# Antibody mutations at the RGS-11 interface

The target was the RGS domain of *Caenorhabditis elegans* regulator of G-protein signaling rgs-11.

Target sequence: SPGLLAASKYGCALFIQFLKQQTSENEVDFWLDCQKFRSSTAKISWKNKEVHRILDQFLSSSAPRKIDMETSILARCMEYVEHIEGWKYTFDVAQAYVGLKFPKESHKKFLEDPLYLDLL

Starting Fv, numbered sequentially along each chain: VH: EVQLVQSGAEVKKPGASVKVSCKASGYTFTDYSIHWVRQAPGQGLEWIGYIYPRSGRTTYARKFQGRVTMTADTSTSTVYMELSSLRSEDTAVYYCARFLTPYTLEFGYWGQGTLVTVSS VL: DVQVTQSPSSLSASVGDRVTITCRSSQSLTEEDGDQDLSWYLHKPGKAPQLLIYEGSKRASGVPDRFSGSGSGTDFTLTISSLQPEDFATYYCQQYSGLPFTFGQGTKVEIK

Backbone model:
């Protein structure tokens, strides 16, 4: 089950690797960065730097790892940049949008994949 | 070349209001917040708040909440700070300032300062 | 609110002297990436403040090598290795770990 994978450090790493094989590496990395940002207890200076790093890396027009994003969702992220406090919710909608692109039942497919079976 | 040019000195009576301007040039006005910092005679520097010109978003230090209003005019690249219900302790030099980069929170650019004197 | 306190409040020195100013924060200014959320400014009467040091130890562009910043956590130091005539001014530390941004009360460096 997904719960057993979450209890294992190796299981979590392999599952992430599996997701990258099943979808865009950029979209998975973006999703993970958003998760780290949302859960962060860092101070506003780091949060402000991280918001801009994520935008510049994945979402701006010249982003080197640009991902597909709906214009209205991007506009919402840009609005939250103006909160120099670094709102934890800044990327929540964008993260959810990207999450919808992950294959359904990815955990079931992972449990049948050689990456997981080799672990056993 | 980034420049912040402020309006001239003001003399006011207690209970009045003052509006100080800060005209920005040399950069994309709507991409950076403008902060206000003051220094009363014989005192240190005190942060008042900021405005983000694109949206007009403001955040004020608790001490000034209810007495300060910041606005921006994007057509003239000018920010205004209005302080109401003036008291003698509001006598100070008022500075506008901008961060060095969009990614960091240190004040790299400062206006020349505006002396506001509140006396009966 | 995070408070920062400078020491000394004033000092007298001669051209060529080594000058040391300290700044103590009520809370750690260390970020998760190890950066220090502290800057130093030089301020002369009638002029705008000038950024000298940011992130605790990084010199701003155009700032001479004689200015250096050090420290971490709650204790920070600005050092002027060989004081020049243009360095007689008031120096401020500032924390930017949280809002409101707060400044030290200043250290006035006067010619002896």
């Amino acid at each position: 089950s997904p719960g057993l994978l979450a209890a294992s450090k190796y299981g979590c790493a392999l599952f992430i690797q599996f997701l990258k094989q099943q979808t865009s590496e950029n979209e998975v990395d973006f999703w993970l960065d958003c998760q780290k940002f949302r859960s962060s207890t860092a101070k506003i200076s780091w949060k402000n730097k991280e918001v801009h790093r994520i935008l510049d890396q994945f979402l701006s027009s010249s982003a080197p790892r640009k991902i597909d994003m709906e214009t209205s969702i991007l506009a919402r992220c840009m609005e939250y940049v103006e909160h120099i406090e670094g709102w934890k919710y800044t990327f929540d909608v964008a993260q959810a949008y990207v999450g919808l692109k992950f294959p359904k039942e990815s955990h079931k497919k992972f449990l049948e994949d050689p990456l997981y079976l080799d672990l056993l | 070349e980034v420049q912040l040019v402020q309006s001239g000195a003001e003399v006011k009576k207690p209970g009045a209001s003052v509006k100080v301007s800060c005209k920005a040039s040399g950069y994309t006005f709507t991409d950076y917040s403008i902060h206000w910092v003051r220094q009363a005679p014989g005192q240190g520097l005190e942060w008042i708040g900021y405005i983000y010109p694109r949206s007009g978003r403001t955040t004020y230090a608790r001490k000034f909440q209810g007495r300060v209003t910041m606005t921006a005019d994007t057509s003239t690249s000018t920010v205004y700070m209005e302080l109401s219900s003036l008291r003698s302790e509001d006598t100070a030099v008022y500075y506008c300032a901008r961060f060095l980069t969009p990614y960091t929170l240190e004040f790299g650019y400062w206006g020349q300062g505006t002396l506001v004197t509140v006396s009966s | 609110d995070v408070q920062v306190t400078q020491s000394p409040s004033s000092l007298s020195a001669s051209v060529g002297d080594r000058v040391t100013i300290t700044c103590r924060s009520s809370q750690s200014l260390t970020e998760e990436d190890g950066d220090q959320d502290l800057s130093w400014y030089l301020h002369k009467p009638g002029k705008a403040p000038q950024l000298l040091i940011y992130e605790g130890s990084k010199r701003a562009s155009g700032v001479p090598d004689r200015f250096s910043g050090s420290g971490s956590g709650t204790d920070f130091t600005l050092t002027i290795s060989s004081l020049q005539p243009e360095d007689f001014a008031t120096y401020y530390c500032q924390q930017y770990s949280g809002l409101p941004f707060t400044f030290g009360q200043g250290t006035k460096v006067e010619i002896k």

All structures and outcomes here were predicted by a model, and none was measured experimentally.

## The VH loops and the VL edge

Round 1 combined VH Arg57 to Ile, VH Pro102 to Arg and VL Tyr96 to Asp. Arg57 had contacted target Glu82 and His83 and salt-bridged Glu85, while the other two had only grazed the target. The variant outperformed the start in silico and became the reference. Ile57 kept only the packing, and Asp96 remained peripheral. Arg102 hydrogen-bonded through its backbone to target Asn48 and His52 and salt-bridged Asp56, a plausible but unisolated source of the gain.

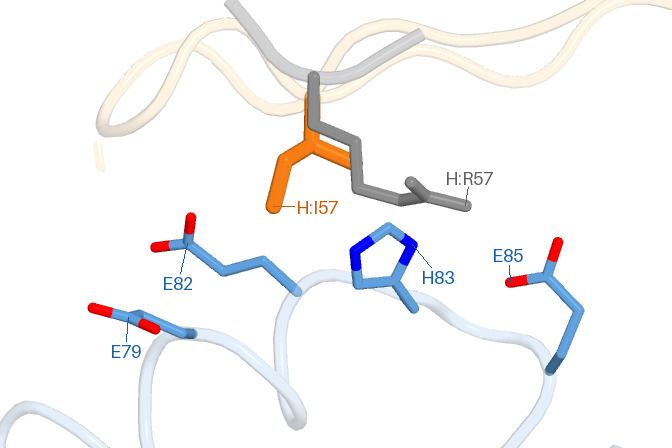
VH Arg57 to Ile near target Glu82, His83 and Glu85, with the old side chain gray, the new one orange and target residues blue. The close-ups each come from a single predicted structure, whose polar contacts are dashed; a bond that most other predictions lack is treated as absent in the text.

Round 2 changed VH Ser33 to Asn and VH Ile34 to Met, at positions without steady target contact. Slightly superior by the score, the pair was carried forward. Asn33 hydrogen-bonded to the target Glu82 backbone, while Met34 made no lasting contact. VH Tyr50, Arg54 and Ser55 lost their bonds to Glu82, and VH Tyr52 and Arg54 engaged target Met78, a trade that may explain the small margin.

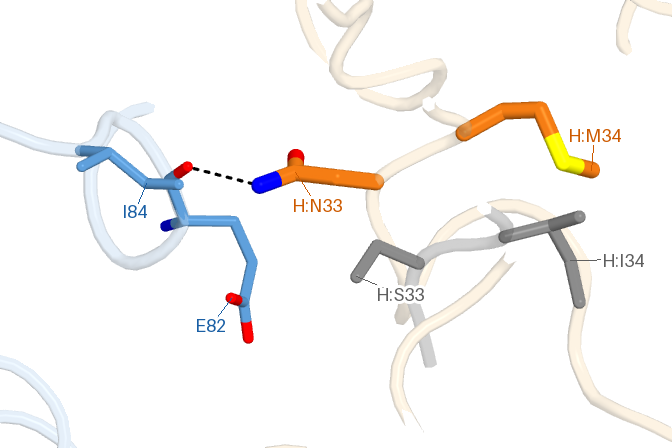
VH Ser33 to Asn and Ile34 to Met, with target Glu82 and Ile84.

Round 3 shortened VL Glu31 to Asp. The glutamate had hydrogen-bonded to target Ser45 and the Trp46 backbone. The mutation was predicted to be slightly advantageous and joined the reference. Asp31 salt-bridged target Lys49, and VL Ser97 regained a backbone bond with target Ile44. The shorter acid probably placed its charge better for the lysine.

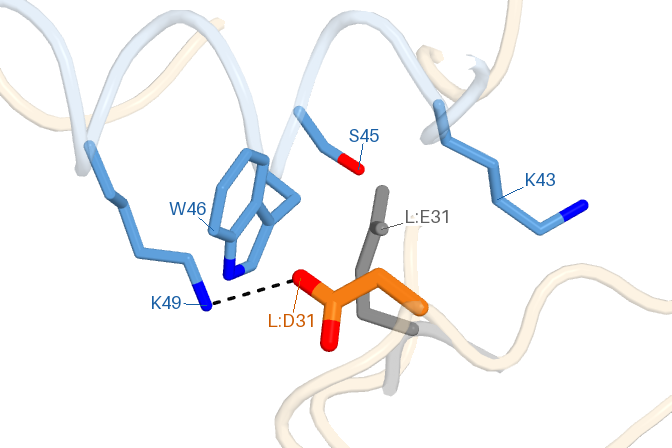
VL Glu31 to Asp, with target Lys43, Ser45, Trp46 and Lys49.

## Around target Met78, Asn48 and His52

Round 4 paired VH Arg54 to Asn with VH Thr59 to Ile. Arg54 had rested against target Met78, and Thr59 had brushed Ile84. The pair underperformed the reference in silico and was dropped. Ile59 reached target His83, but Asn54 scarcely met Met78. Either lost packing or the loss of the threonine hydroxyl could have contributed.

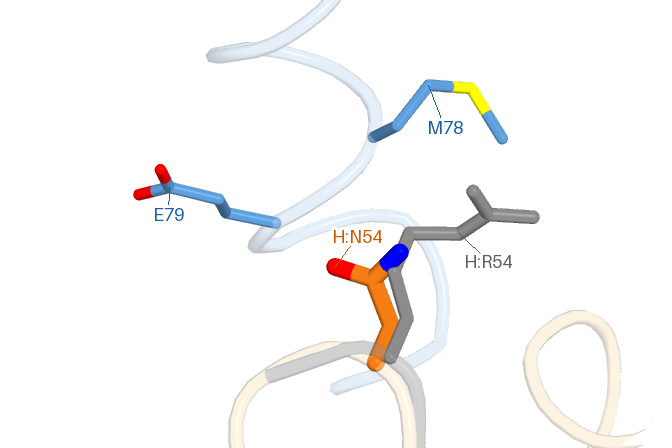
VH Arg54 to Asn beside target Met78 and Glu79.

Round 5 tried VH Arg54 to Gly, at the same Met78 contact, and VH Leu105 to Phe, where leucine had lain against target Ile44, Ser45 and Asn48. The combination was predicted to be tolerated, without gain, and the reference stood. Gly54 lost contact, while Phe105 extended the packing to target Ile84. The effects may have cancelled, or both may have been small.

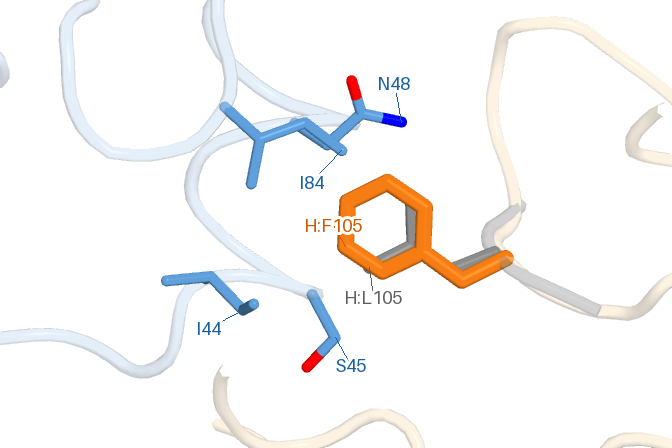
VH Leu105 to Phe among target Ile44, Ser45, Asn48 and Ile84.

Round 6 made VH Arg102 to Lys, VL Glu32 to Met and VL Asp96 to Tyr. Arg102 had engaged target Asn48 and His52, Glu32 had contacted Ala42, Lys43 and Trp46, and Asp96 had been marginal. The variant was about level by the score and was not kept. Lys102 preserved the backbone bonding and His52 packing, suggesting that either long basic residue could serve. Met32 retained only Trp46, and Tyr96 stayed marginal.

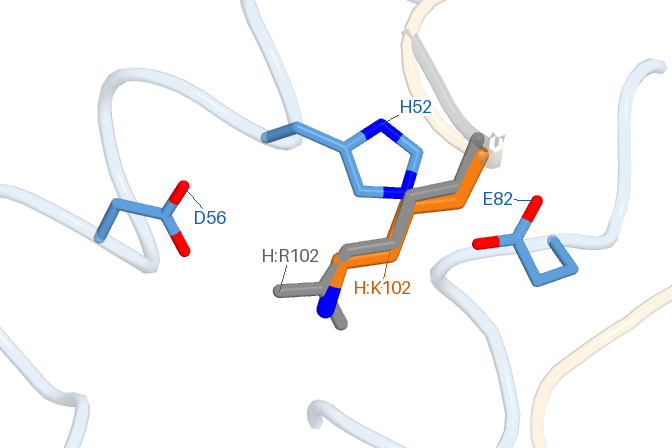
VH Arg102 to Lys, with target His52, Asp56 and Glu82.

## The target Glu82 loop and CDR-H3

Round 7 changed VH Asn33 to Ala, replacing a side chain bonded to the target Glu82 backbone. This was predicted to be damaging, so Asn33 stayed. Ala33 made no steady contact, and CDR-H2 left target Met78 and Glu79 for its earlier bonds with Glu82. With VH Met34 still present, the asparagine appeared responsible for the rearrangement in round 2.

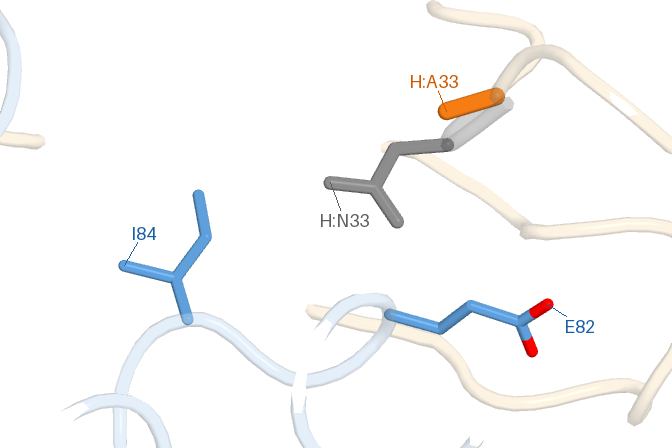
VH Asn33 to Ala near target Glu82 and Ile84.

Round 8 tested VH His35 to Phe, where histidine had hardly reached target Ile84. The variant roughly matched the reference in silico and was set aside. Phe35 packed against Ile84, but VL Ser97 lost its backbone bond with target Ile44, perhaps offsetting the hydrophobic gain.

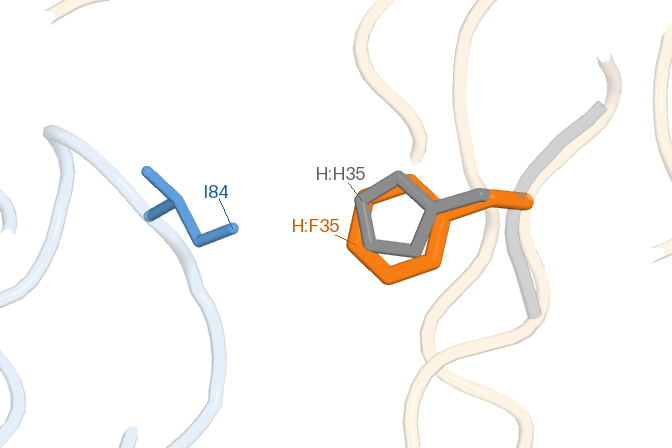
VH His35 to Phe beside target Ile84.

Round 9 changed VH Thr104 to Asn, at the fringe of target Asn48. The mutation was predicted to be neutral and was not adopted. Asn104 was equally peripheral, which probably explained the lack of effect.

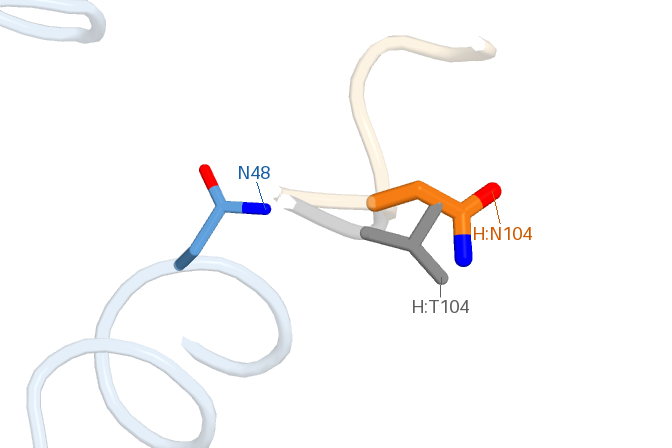
VH Thr104 to Asn beside target Asn48.

Round 10 combined VH Tyr52 to Phe, VH Ile57 to Lys and VL Leu99 to Tyr. Tyr52 had hydrogen-bonded to the target Met78 backbone, Ile57 had touched His83, and Leu99 had covered Ile44, Ile84 and Glu85. Inferior by the score, the set was discarded. Phe52 lacked the hydroxyl for that bond, Lys57 added target Tyr80, and Tyr99 lost Glu85. The missing hydroxyl or the bulk of Tyr99 may have been costly.

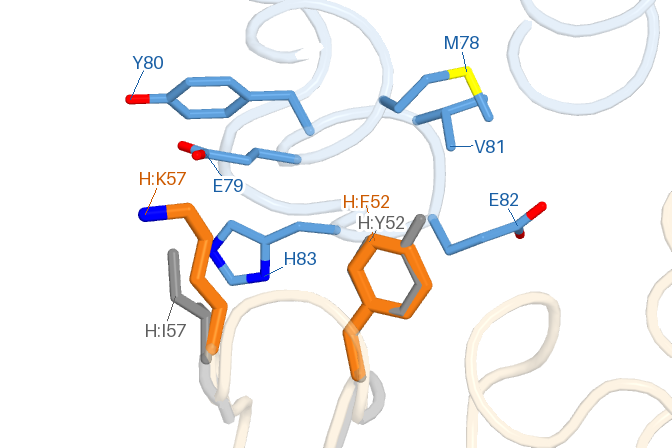
VH Tyr52 to Phe and Ile57 to Lys along target Met78 through His83.

Round 11 introduced VH Thr104 to Leu, VH Leu105 to His and VL Gly98 to Ile. Only Leu105 had made substantial contact, with target Ile44, Ser45 and Asn48. The variant underperformed in silico and was dropped. His105 lost Ile44, and the other two stayed peripheral. A polar ring may have suited that hydrophobic spot less than Leu or Phe, although it was not tested alone.

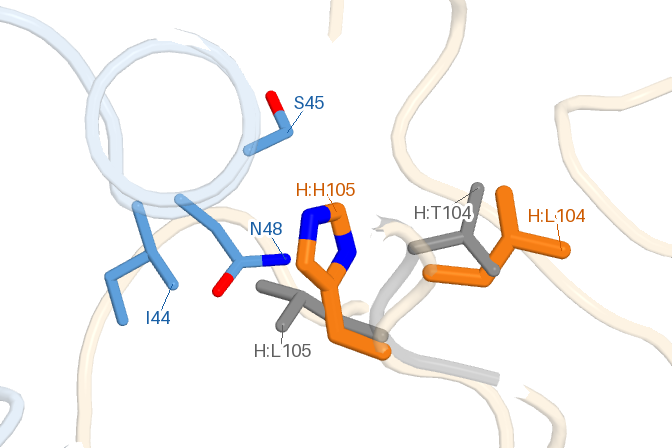
VH Leu105 to His and Thr104 to Leu, with target Ile44, Ser45 and Asn48.

Round 12 returned VH Ile57 to Arg and changed VL Gly98 to Asp. Ile57 had leaned on target His83, and Gly98 had skimmed Ile44. The pair was predicted to be tolerated but no better, leaving the reference unchanged. Arg57 added a salt bridge to target Glu79 and a hydrogen bond to Tyr80, while Asp98 remained marginal. These contacts did not explain the flat result.

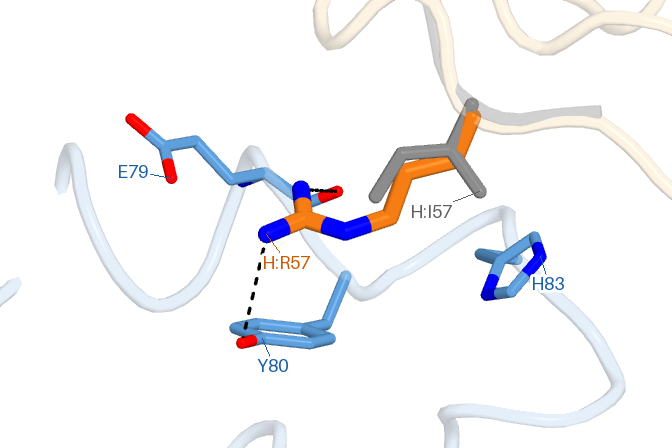
VH Ile57 to Arg, with target Glu79, Tyr80 and His83.

## Target Lys43 and the adjoining helix

Round 13 joined VH Thr104 to Asn, still on the edge of target Asn48, with VL Glu32 to Asp. Glu32 had touched target Ala42 and Trp46 and bonded to the Lys43 backbone. By the score the variant was about equal, and it was not retained. Asn104 stayed peripheral, and Asp32 kept the packing without the bond, which therefore seemed dispensable.

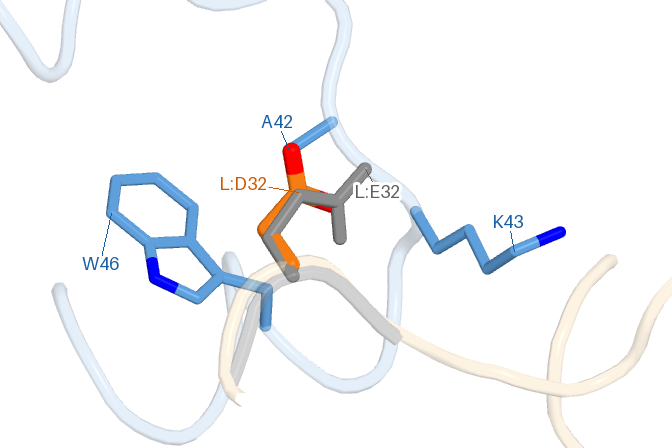
VL Glu32 to Asp, with target Ala42, Lys43 and Trp46.

Round 14 made VH Arg54 to Met and VL Ser97 to Trp. Arg54 had contacted target Met78, and Ser97 had bonded backbone to backbone with Ile44. Predicted to be damaging, the pair was rejected. Met54 kept its contact, whereas Trp97 lay against target Lys43 without the Ile44 bond, and VL Ser28 lost its bond to Lys43. The Ile44 bond had also vanished in neutral rounds, so crowding by tryptophan may have mattered more.

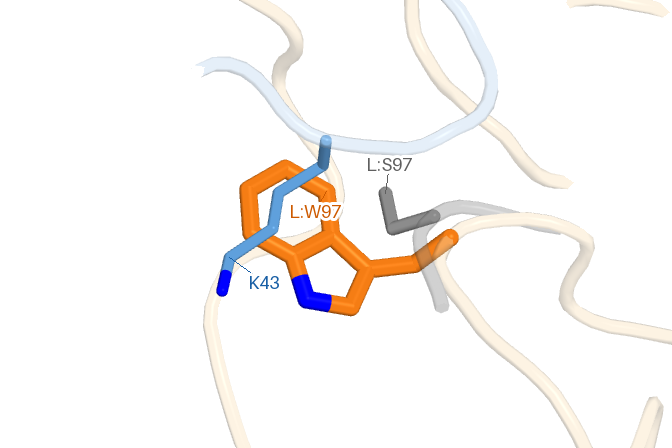
VL Ser97 to Trp beside target Lys43.

Round 15 combined VH Arg54 to Trp, VH Tyr103 to His and VL Asp33 to Trp. Arg54 had touched target Met78, Tyr103 had engaged Asn48, His52 and Asp56, and Asp33 had bonded to Trp46 and salt-bridged Lys49. The variant was inferior by the score and was not kept. Both VH replacements preserved their contacts, but VL Trp33 exchanged polar bonds for packing. Lost charge pairing was a likely cause, though not isolated.

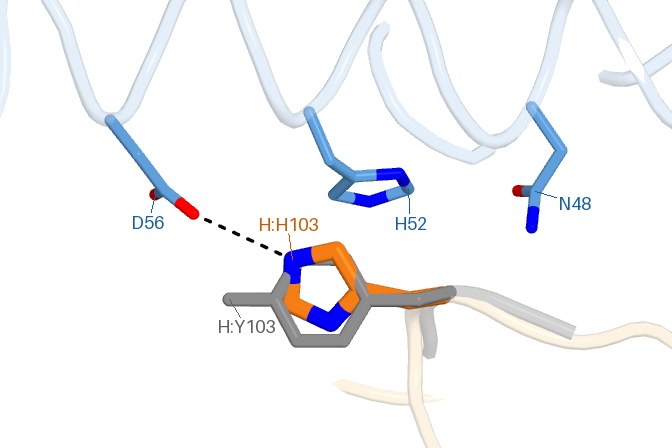
VH Tyr103 to His, with target Asn48, His52 and Asp56.

## The whole interface

The best design was the reference from round 3, which far outperformed the start in silico and had a confidently predicted interface. It carried VH Asn33, Met34, Ile57 and Arg102, with VL Asp31 and Asp96.

Final sequence: VH: EVQLVQSGAEVKKPGASVKVSCKASGYTFTDYNMHWVRQAPGQGLEWIGYIYPRSGITTYARKFQGRVTMTADTSTSTVYMELSSLRSEDTAVYYCARFLTRYTLEFGYWGQGTLVTVSS VL: DVQVTQSPSSLSASVGDRVTITCRSSQSLTDEDGDQDLSWYLHKPGKAPQLLIYEGSKRASGVPDRFSGSGSGTDFTLTISSLQPEDFATYYCQQDSGLPFTFGQGTKVEIK

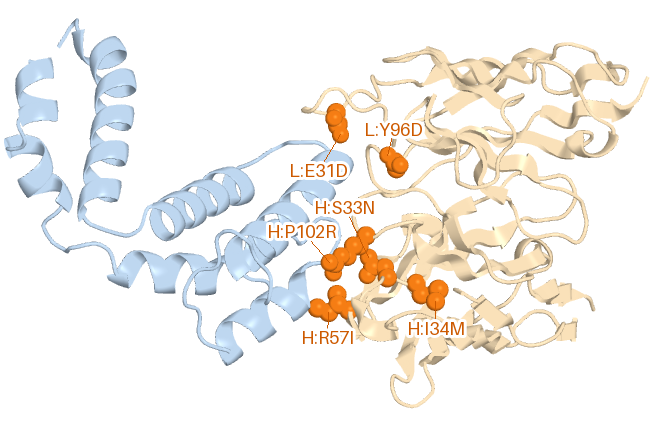
The final complex, with the target pale blue, the binder pale orange and side chains differing from the start as orange spheres.

The predictions favored short acids at VL 31, 33 and 35 around target Lys49, and Asn at VH 33 for the target Glu82 backbone. VL Asp31 and VH Asn33 had the clearest support, from single mutations. The favored design also covered target Ile44 and Ile84 with hydrophobic VH Phe99, VH Leu105, VL Leu99 and VL Phe101, while VH Tyr50 and Tyr52 hydrogen-bonded to the target backbone. Along target Asn48, His52 and Asp56, Arg or Lys served at VH 102 beside a hydrogen-bonding ring at VH 103.

The predictions disfavored Ala at VH 33. With less certainty, because the mutations came in groups, they also argued against His at VH 105, Phe at VH 52 and large aromatics at VL 33, 97 or 99. Extra contacts alone did not reliably improve predicted binding.